The target is a DUF465 domain-containing protein from Pseudomonadaceae.

Target sequence: MYYVDPHPLSKDFPDMAEALRRLRQTSPSFSRLVEDYEALDKRICLIEGGTENMDDLQLNALKQERVVMKDDIARQLRKALDNGS

Starting nanobody, numbered sequentially along the chain: QVQLVESGGGLVQAGGSLRLSCAASGSISRIYAMGWYRQAPGKQRELVAAITSGGITNYADSVKGRFTLSRDNAKNTVYLQMNSLKPEDTAVYYCNVNSGVSYWGQGTQVTVSS

Here is the predicted structure of the unmutated complex.
Amino acid sequence: MYYVDPHPLSKDFPDMAEALRRLRQTSPSFSRLVEDYEALDKRICLIEGGTENMDDLQLNALKQERVVMKDDIARQLRKALDNGS
Amino acid sequence: QVQLVESGGGLVQAGGSLRLSCAASGSISRIYAMGWYRQAPGKQRELVAAITSGGITNYADSVKGRFTLSRDNAKNTVYLQMNSLKPEDTAVYYCNVNSGVSYWGQGTQVTVSS
């Protein structure tokens, strides 16, 4: 078992922390999406770190889902910044 | 605390089709993936197909183009449509649900005769 680097949203969106916080507070669906992303990232880290086993095909599918969620988060953050300044 | 109910297996001639279903019930908090594994006599259990909660699917190379995995989220049910079946598809097929731990069905036999 070994450490695996997480993919926290702060790493991917360092300049958008205030927008992220604000959108989480004002959009329940966005807040749920972020929670689901964080839970999925934690799950992937546990599997890659050897705490749990998962077939490589299943793990790859979870990693793809993490990318899709991150892209959705990015899209919603950009939309929120464009609509309000 | 999760129960898996599998159905749809049986005996079929080569070239035929079967549809497996797996319904998950019980205290389900967060499902990360659902799918199907199979184990032929004398072989290790192998992943056949899996689908994530977000709808991303993966297939073993040996079944691509012939098997289709789909999901009914309202029922926590996955279906495996198996077309163009071959004798080498003969195995016990197990439903799997990953929700932080793995849950396994009892298995359903699929037998493909030549």
């Amino acid at each position: 078992m070994y450490y695996v680097d997480p993919h926290p949203l702060s790493k991917d969106f360092p300049d958008m922390a205030e927008a992220l916080r604000r959108l989480r507070q004002t959009s329940p669906s966005f807040s749920r999406l972020v929670e689901d992303y964080e839970a999925l990232d934690k799950r992937i880290c546990l599997i890659e770190g050897g705490t749990e086993n998962m077939d490589d095909l299943q793990l790859n599918a979870l990693k793809q889902e993490r990318v899709v969620m991150k892209d959705d988060i990015a899209r919603q953050l950009r939309k929120a910044l464009d609509n309000g300044s | 605390q999760v129960q898996l109910v599998e159905s749809g297996g049986g005996l079929v001639q080569a070239g035929g089709s079967l549809r497996l279903s797996c319904a998950a019930s019980g205290s389900i908090s967060r499902i990360y993936a659902m799918g199907w594994y199979r184990q032929a006599p004398g072989k290790q259990r192998e992943l056949v197909a899996a689908i994530t909660s977000g709808g991303i699917t993966n297939y073993a190379d040996s079944v691509k183009g012939r098997f289709t995995l789909s999901r009914d989220n309202a029922k926590n049910t996955v279906y495996l449509q198996m077309n163009s079946l071959k004798p080498e598809d003969t195995a016990v097929y197990y439903c799997n649900v990953n929700s932080g731990v793995s849950y396994w069905g009892q298995g359903t036999q699929v037998t493909v005769s030549s």

All structures and binding outcomes here are computed predictions, and none was measured in a laboratory.

The binder's Tyr32, in CDR1, rests against the target's Leu40 and Arg43, while Ile56, in CDR2, meets the target's Ala61, Gln64 and Glu65. Does Tyr32→Met/Ile56→Ser improve the fit at the interface?

No, predicted binding worsens, and the starting design remains the current lead. The variant cannot be placed reliably on the target. Losing an aromatic ring and a branched hydrophobic side chain may remove useful packing, though either swap could be responsible.

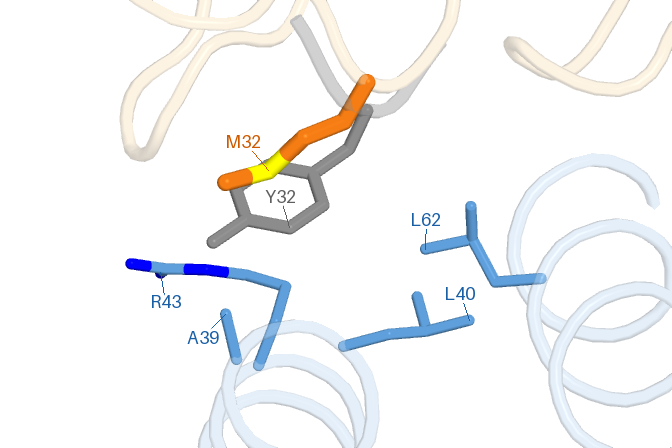
Tyr32→Met overlaid on the earlier pose, with the old side chain gray, the new one orange, and the target's Ala39, Leu40, Arg43 and Leu62 blue. The close-ups each come from a single predicted structure, whose polar contacts are dashed; the text goes by what most predictions agree on, which may be fewer bonds.

Asn58, in CDR2, lies against the target's Leu57 and hydrogen-bonds to its backbone, and Asn96, in CDR3, only grazes the target's Gln58. What is the likely effect of Asn58→Asp/Asn96→His?

Likely a loss in predicted binding, and no dependable pose emerges. Aspartate's side chain cannot donate a hydrogen bond and brings charge near a leucine, which may be unfavorable, but the larger histidine could also contribute.

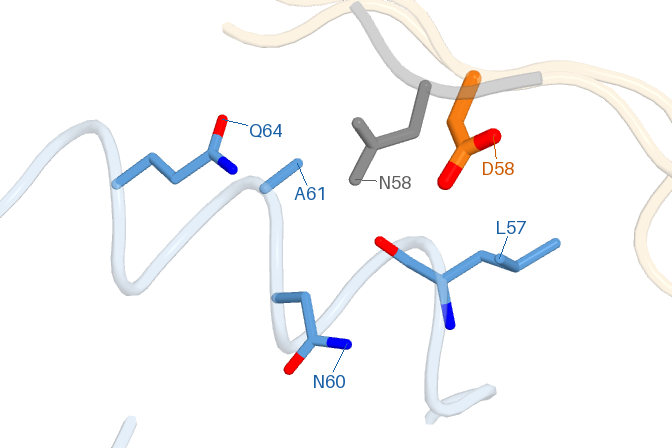
Asn58→Asp with the target's Leu57, Asn60, Ala61 and Gln64.

The binder's Tyr32 contacts the target's Leu40 and Arg43, and Ser53, in CDR2, hydrogen-bonds to the target's Glu65. With Tyr32→Leu/Ser53→Thr, does the binder hold on any differently?

Not really. The predicted hold is about the same, and the swaps are not kept. Leucine packs against the target's Arg43 and Leu62, while threonine scarcely reaches Glu65. A sizeable hydrophobic residue seems able to stand in for the tyrosine here, and the serine's hydrogen bond appears dispensable.

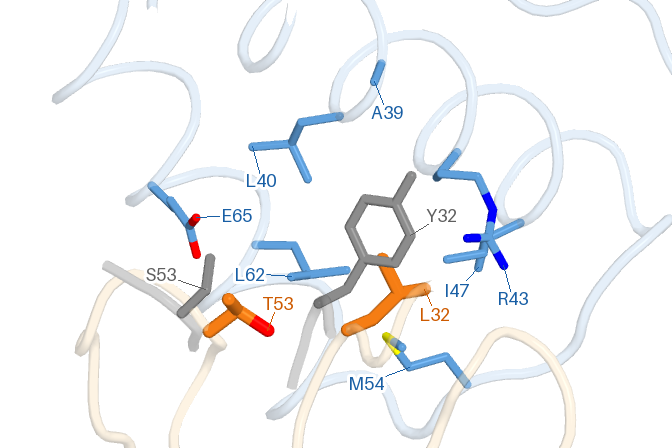
Tyr32→Leu/Ser53→Thr with target residues including Leu40, Arg43, Leu62 and Glu65.

Arg30, in CDR1, forms a salt bridge with the target's Asp36, touches its Ala39 and sits near the like charge of its Arg32. The binder's Asn58 bonds to the backbone of the target's Leu57. Where does Arg30→Lys/Asn58→Tyr land relative to the current lead?

Below it in predicted binding, with a pose too uncertain to read contacts from. Lysine keeps the charge but lacks arginine's broad hydrogen-bonding group, and tyrosine is much bulkier than asparagine. Either difference might matter.

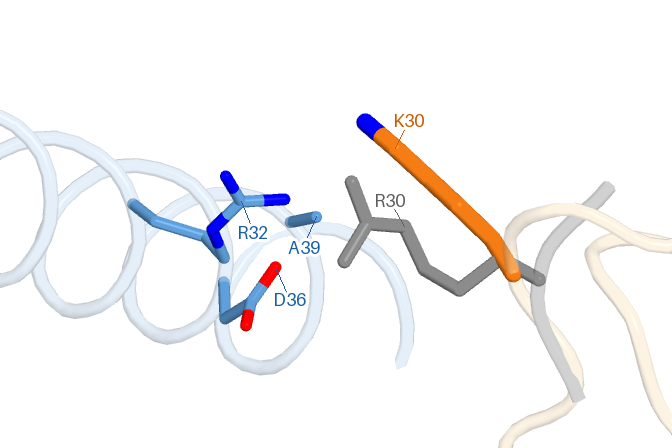
Arg30→Lys with the target's Arg32, Asp36 and Ala39.

Gly54, in CDR2, hydrogen-bonds through its backbone to the target's Glu65. Does Gly54→Ala leave affinity intact?

No, predicted affinity drops, and the variant has no well-defined position on the target. A methyl group may be a poor neighbor for the glutamate, since it cannot hydrogen-bond, but there are no contacts to confirm this.

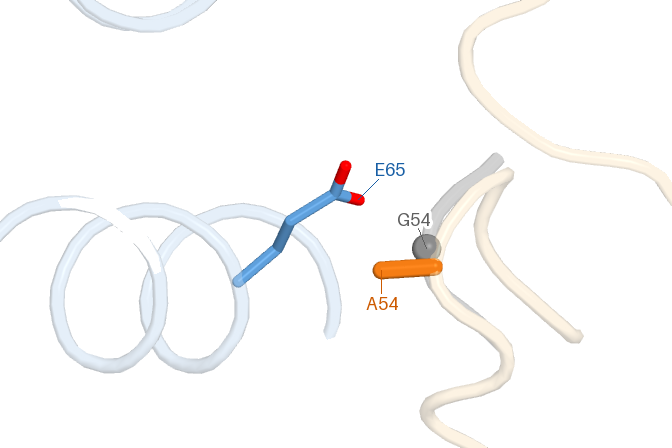
Gly54→Ala with the target's Glu65.

Thr52, in CDR2, nestles against the target's Ala61 and Leu62 and hydrogen-bonds to its Glu65, while the binder's Arg30 pairs with the target's Asp36. Does Arg30→Lys/Thr52→Arg make the surfaces more complementary?

No, predicted binding is far worse, and no trustworthy pose results. Threonine sits close against a target helix, where a long, charged arginine may not fit. The lysine is never tried alone, so its share of the loss is unknown.

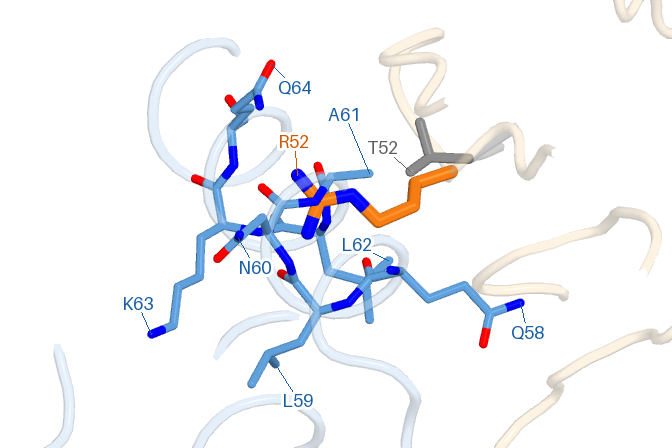
Thr52→Arg overlaid on the earlier pose, with the target's residues Gln58 through Gln64.

The binder's Gly54 still offers the target's Glu65 only a backbone hydrogen bond. What is Gly54→Ser likely to do?

It brings a gain in predicted binding, and this variant becomes the current lead. Serine keeps the backbone bond, adds a side-chain bond to Glu65 and touches the target's Val68. Elsewhere, the binder's Arg30 gains a salt bridge to Glu65 and moves clear of the target's Arg32. The binder's Tyr32 trades the target's Arg43 for its Met69 and a bond to its Asp36 backbone. Serine differs from alanine only by a hydroxyl, so that small hydrogen-bond donor probably accounts for the benefit.

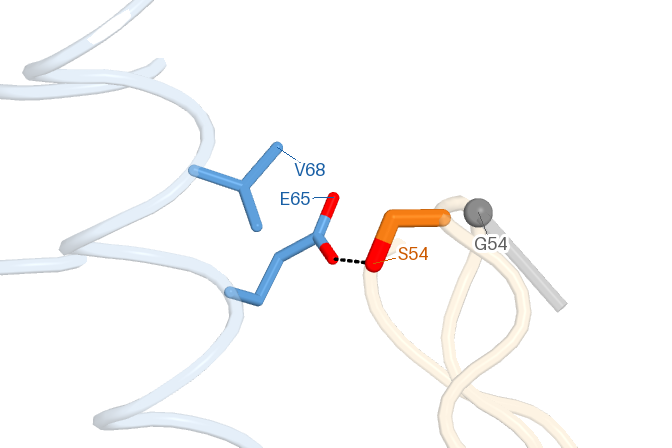
Gly54→Ser, with the old binder overlaid on the new pose, beside the target's Glu65 and Val68.

In the current lead, the binder's Asn58 only brushes the target's Leu57 and Ala61, and Ser102, in CDR3, hydrogen-bonds to the target's Arg43. Does Asn58→Val/Ser102→Glu change the binder's hold?

Yes, it is predicted to hold on better, and both swaps join Ser54 in the current lead. Valine packs against Leu57 and Ala61, and glutamate forms a salt bridge with Arg43. Both are plausible gains, one matching a nonpolar patch and the other a positive charge, but this step cannot divide the credit.

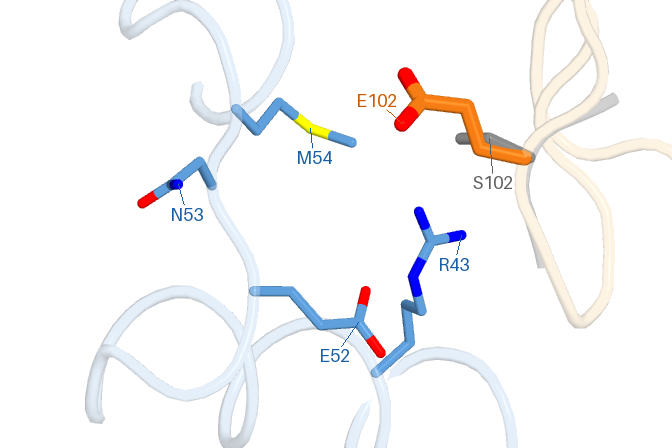
Ser102→Glu with the target's Arg43, Glu52, Asn53 and Met54.

Gly100, in CDR3, makes only glancing contact with the target's Arg43. Where does Gly100→Glu stand against the current lead?

On par in predicted binding, so glycine stays. The glutamate lies against the target's Ala39 without pairing with Arg43, and the binder's Arg30 loses its bridge to the target's Glu65. Small gains and losses may cancel.

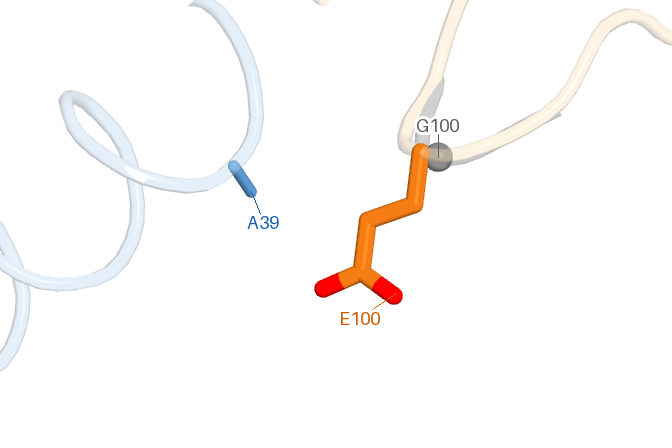
Gly100→Glu with the target's Ala39.

The binder's Ser54 bonds to the target's Glu65 and touches its Val68, while the binder's Glu102 pairs with the target's Arg43. Does Ser54→Arg/Glu102→Asp preserve affinity?

Yes, predicted affinity is about the same, and the current lead stays. Arginine keeps the backbone bond to Glu65, lies along the target's Glu65 and Met69, and reaches its Asp72 for a salt bridge. The aspartate makes no lasting contact, so one ion pair may be compensating for another. Position 54 evidently has room for a long, flexible side chain.

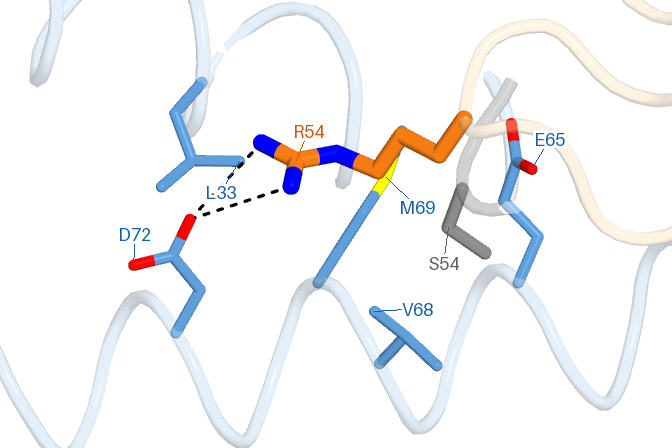
Ser54→Arg with the target's Leu33, Glu65, Val68, Met69 and Asp72.

The binder's Ser54 engages the target's Glu65 through both backbone and hydroxyl. Does Ser54→Asn improve complementarity there?

No, predicted binding worsens sharply. Asparagine still hydrogen-bonds to Glu65 and touches the target's Val68, but the backbone bond is gone. Glycine, serine and arginine all keep that bond, which suggests that it matters, although the contacts hardly explain so large a drop.

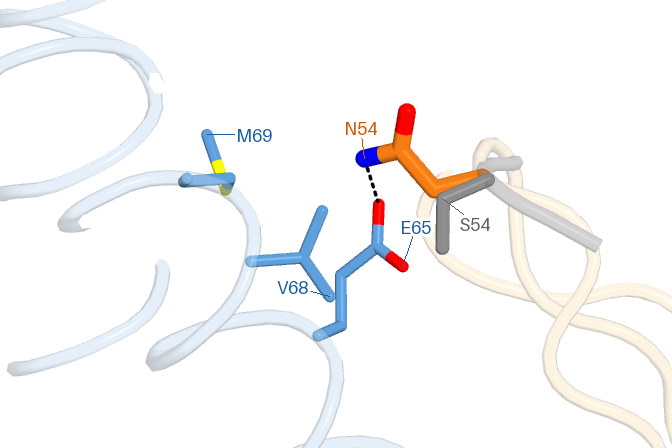
Ser54→Asn with the target's Glu65, Val68 and Met69.

The binder's Glu102 forms a salt bridge with the target's Arg43. What is the likely effect of Glu102→Asp alone?

Likely no real change in predicted binding, and glutamate is retained. The shorter aspartate reaches Arg43 this time, although the binder's Asn98 loses its hydrogen bond to that residue. Side-chain length seems to matter little between these two acids.

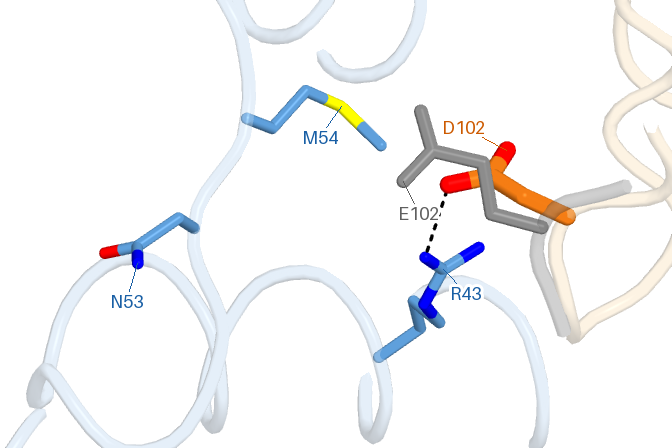
Glu102→Asp with the target's Arg43, Asn53 and Met54.

The side chains of the binder's Ser54 and Glu102 engage the target's Glu65 and Arg43, respectively. If Ser54→Gly/Glu102→Ser restores the starting residues, does the binder hold on any differently?

Yes, its predicted hold weakens. Glycine keeps only the backbone bond, serine bonds to the target's Glu52 instead of Arg43, and the binder's Arg30 no longer bridges to Glu65. The binder's Val58 is still present, so valine alone apparently cannot match the current lead.

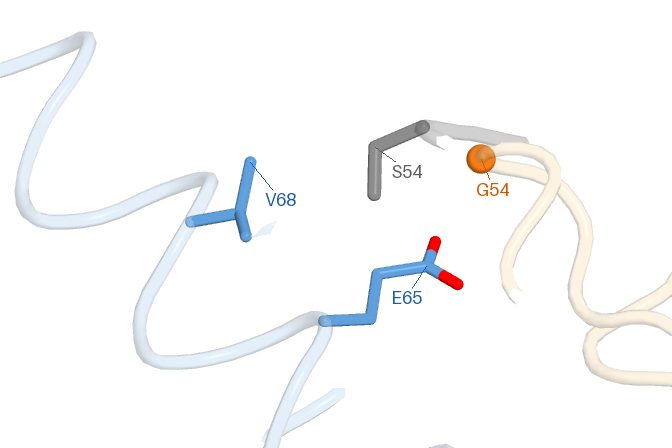
Ser54→Gly with the target's Glu65 and Val68.

Tyr59, in CDR2, just skims the target's Leu57. Where does Tyr59→Phe land relative to the current lead?

Level with it in the prediction, and the swap is not carried forward. Phenylalanine makes the same faint contact, suggesting that the hydroxyl contributes little at this edge of the interface.

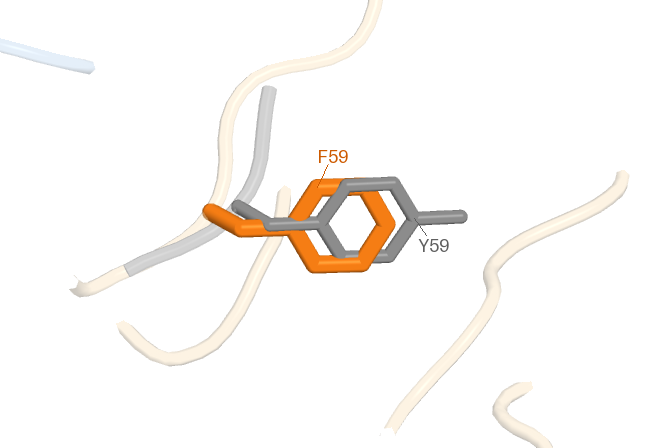
Tyr59→Phe, with no target residue near enough to be drawn.

The binder's Tyr32 now packs against the target's Asp36, Leu40 and Met69 and bonds to the Asp36 backbone. The binder's Thr52 touches the target's Ala61 and bonds to its Glu65. Does affinity survive Tyr32→Asn/Thr52→Val?

No, predicted affinity falls steeply, leaving no reliable pose. Asparagine probably cannot cover the surface that the ring did, and valine has threonine's shape without its hydroxyl. The two effects cannot be separated here.

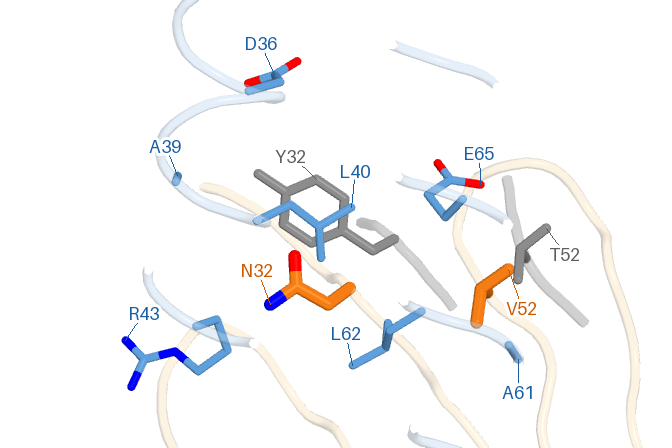
Tyr32→Asn/Thr52→Val with target residues including Asp36, Leu40, Ala61 and Glu65.

The binder's Ile56 leans on the target's Gln64, and Val101, in CDR3, hardly meets the target's Arg43. Does Ile56→Lys/Val101→Asp give a better match to the target?

No, computed binding worsens. Lysine adds a hydrogen bond to Gln64, but aspartate forms no salt bridge with Arg43. Meanwhile the binder's Thr52 lets go of the target's Glu65, and the binder's Val58 leaves the target's Ala61. Disturbing these CDR2 neighbors may cost more than the new bond returns.

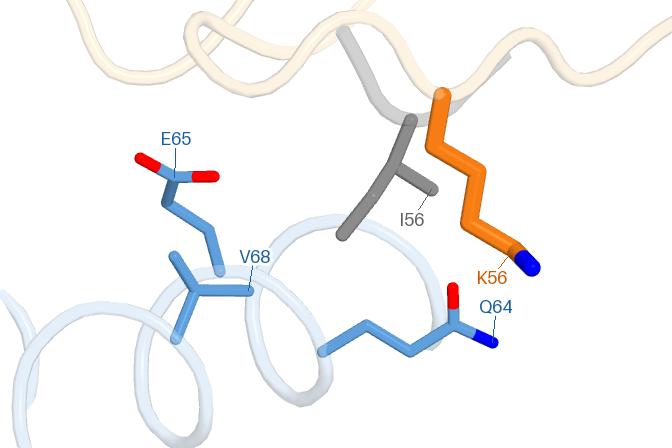
Ile56→Lys with the target's Gln64, Glu65 and Val68.

Asn98, in CDR3, hydrogen-bonds to the target's Arg43. What effect should be expected from Asn98→Arg?

A large loss in predicted binding. Arginine bonds to the target's Gln58 and Asn53 backbone and packs against its Met54, but the link to Arg43 disappears. The binder's Arg30 also loses the target's Glu65, and the binder's Ser54 loses the target's Val68. A bulky positive residue near Arg43 may shift the whole interface, outweighing its own new contacts.

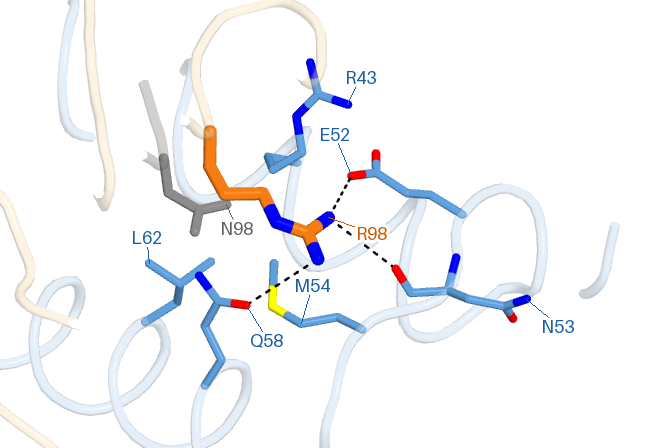
Asn98→Arg with target residues including Arg43, Asn53, Met54 and Gln58.

The binder's Tyr32 covers the target's Asp36, Leu40 and Met69, and the binder's Asn98 bonds to the target's Arg43. Does Tyr32→Arg/Asn98→His alter the hold on the target?

Yes, the modelled hold is much weaker. Arginine forms salt bridges with the target's Asp36 and Glu65 but gives up the ring's packing, and the binder's Arg30 loses its own bridge to Glu65. Histidine leaves Arg43 for the target's Met54 and Gln58. The new ion pairs may simply compete with existing ones, though either swap could drive the loss.

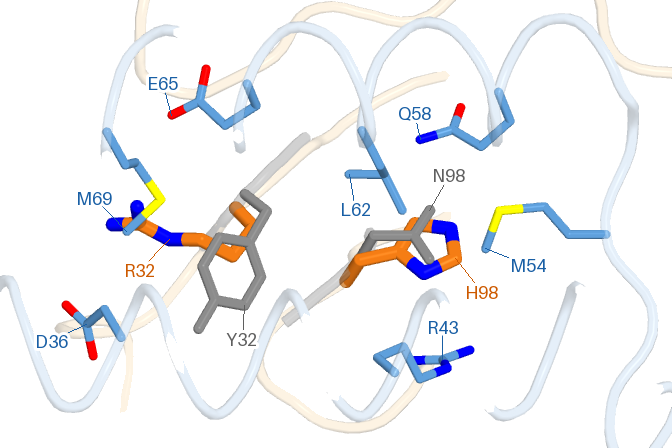
Tyr32→Arg/Asn98→His with target residues including Asp36, Arg43, Met54, Gln58 and Glu65.

The binder's Tyr32 spans the target's Asp36, Leu40 and Met69, whereas the binder's Val101 only grazes the target's Arg43. How does Tyr32→Val/Val101→Leu compare with the current lead?

It falls below in predicted binding. The new valine reaches only Leu40, and leucine does no more with Arg43 than its predecessor. Valine may be too short to replace the ring, although the paired swap leaves this unproven.

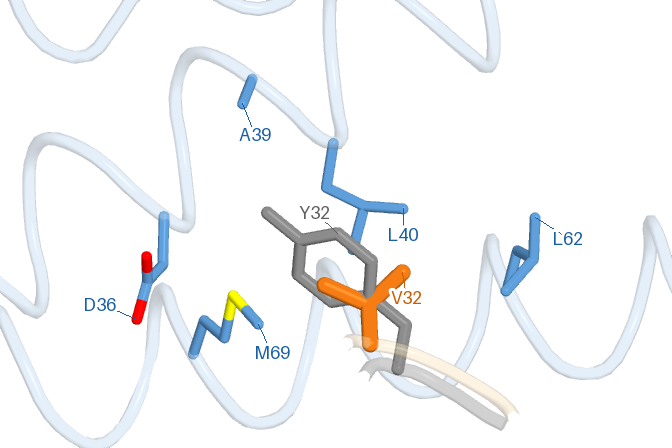
Tyr32→Val with the target's Asp36, Ala39, Leu40, Leu62 and Met69.

The best design overall carries Gly54→Ser/Asn58→Val/Ser102→Glu. Its predicted binding is far better than that of the starting design, and its interface is modelled with moderate confidence.

Final sequence: QVQLVESGGGLVQAGGSLRLSCAASGSISRIYAMGWYRQAPGKQRELVAAITSSGITVYADSVKGRFTLSRDNAKNTVYLQMNSLKPEDTAVYYCNVNSGVEYWGQGTQVTVSS

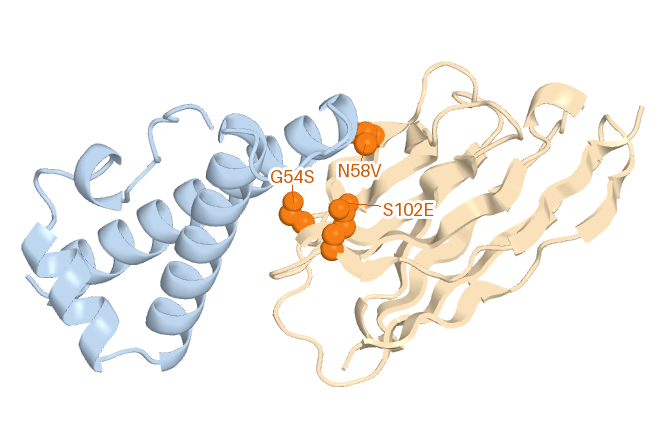
The final complex, with the target pale blue, the binder pale orange and the side chains that differ from the start as orange spheres.

The predictions favor a binder that surrounds the target's Glu65 with hydrogen-bond donors, here Thr52, Ser53 and Ser54 of CDR2, while Arg30 of CDR1 bridges the target's Glu65 and Asp36. Serine at binder position 54 is the one improvement traced to a single swap. At the target's Arg43, they favor asparagine at binder position 98 and either acid at 102.

The favored packing comes from a large, mostly nonpolar side chain at binder position 32, with tyrosine covering the target's Leu40 and Met69, and probably from a compact hydrophobic one at binder position 58, against the target's Leu57 and Ala61. The binder's Ile56 and its framework residues Tyr37 and Leu47 complete the surface.

The predictions disfavor alanine or asparagine at binder position 54 and arginine at 98. Less directly, because the swaps come in pairs, they argue against a short or charged residue at 32, aspartate or tyrosine at 58, and replacing Thr52 or Ile56. They also caution against gaining a local contact at the cost of the network around the target's Glu65 and Arg43.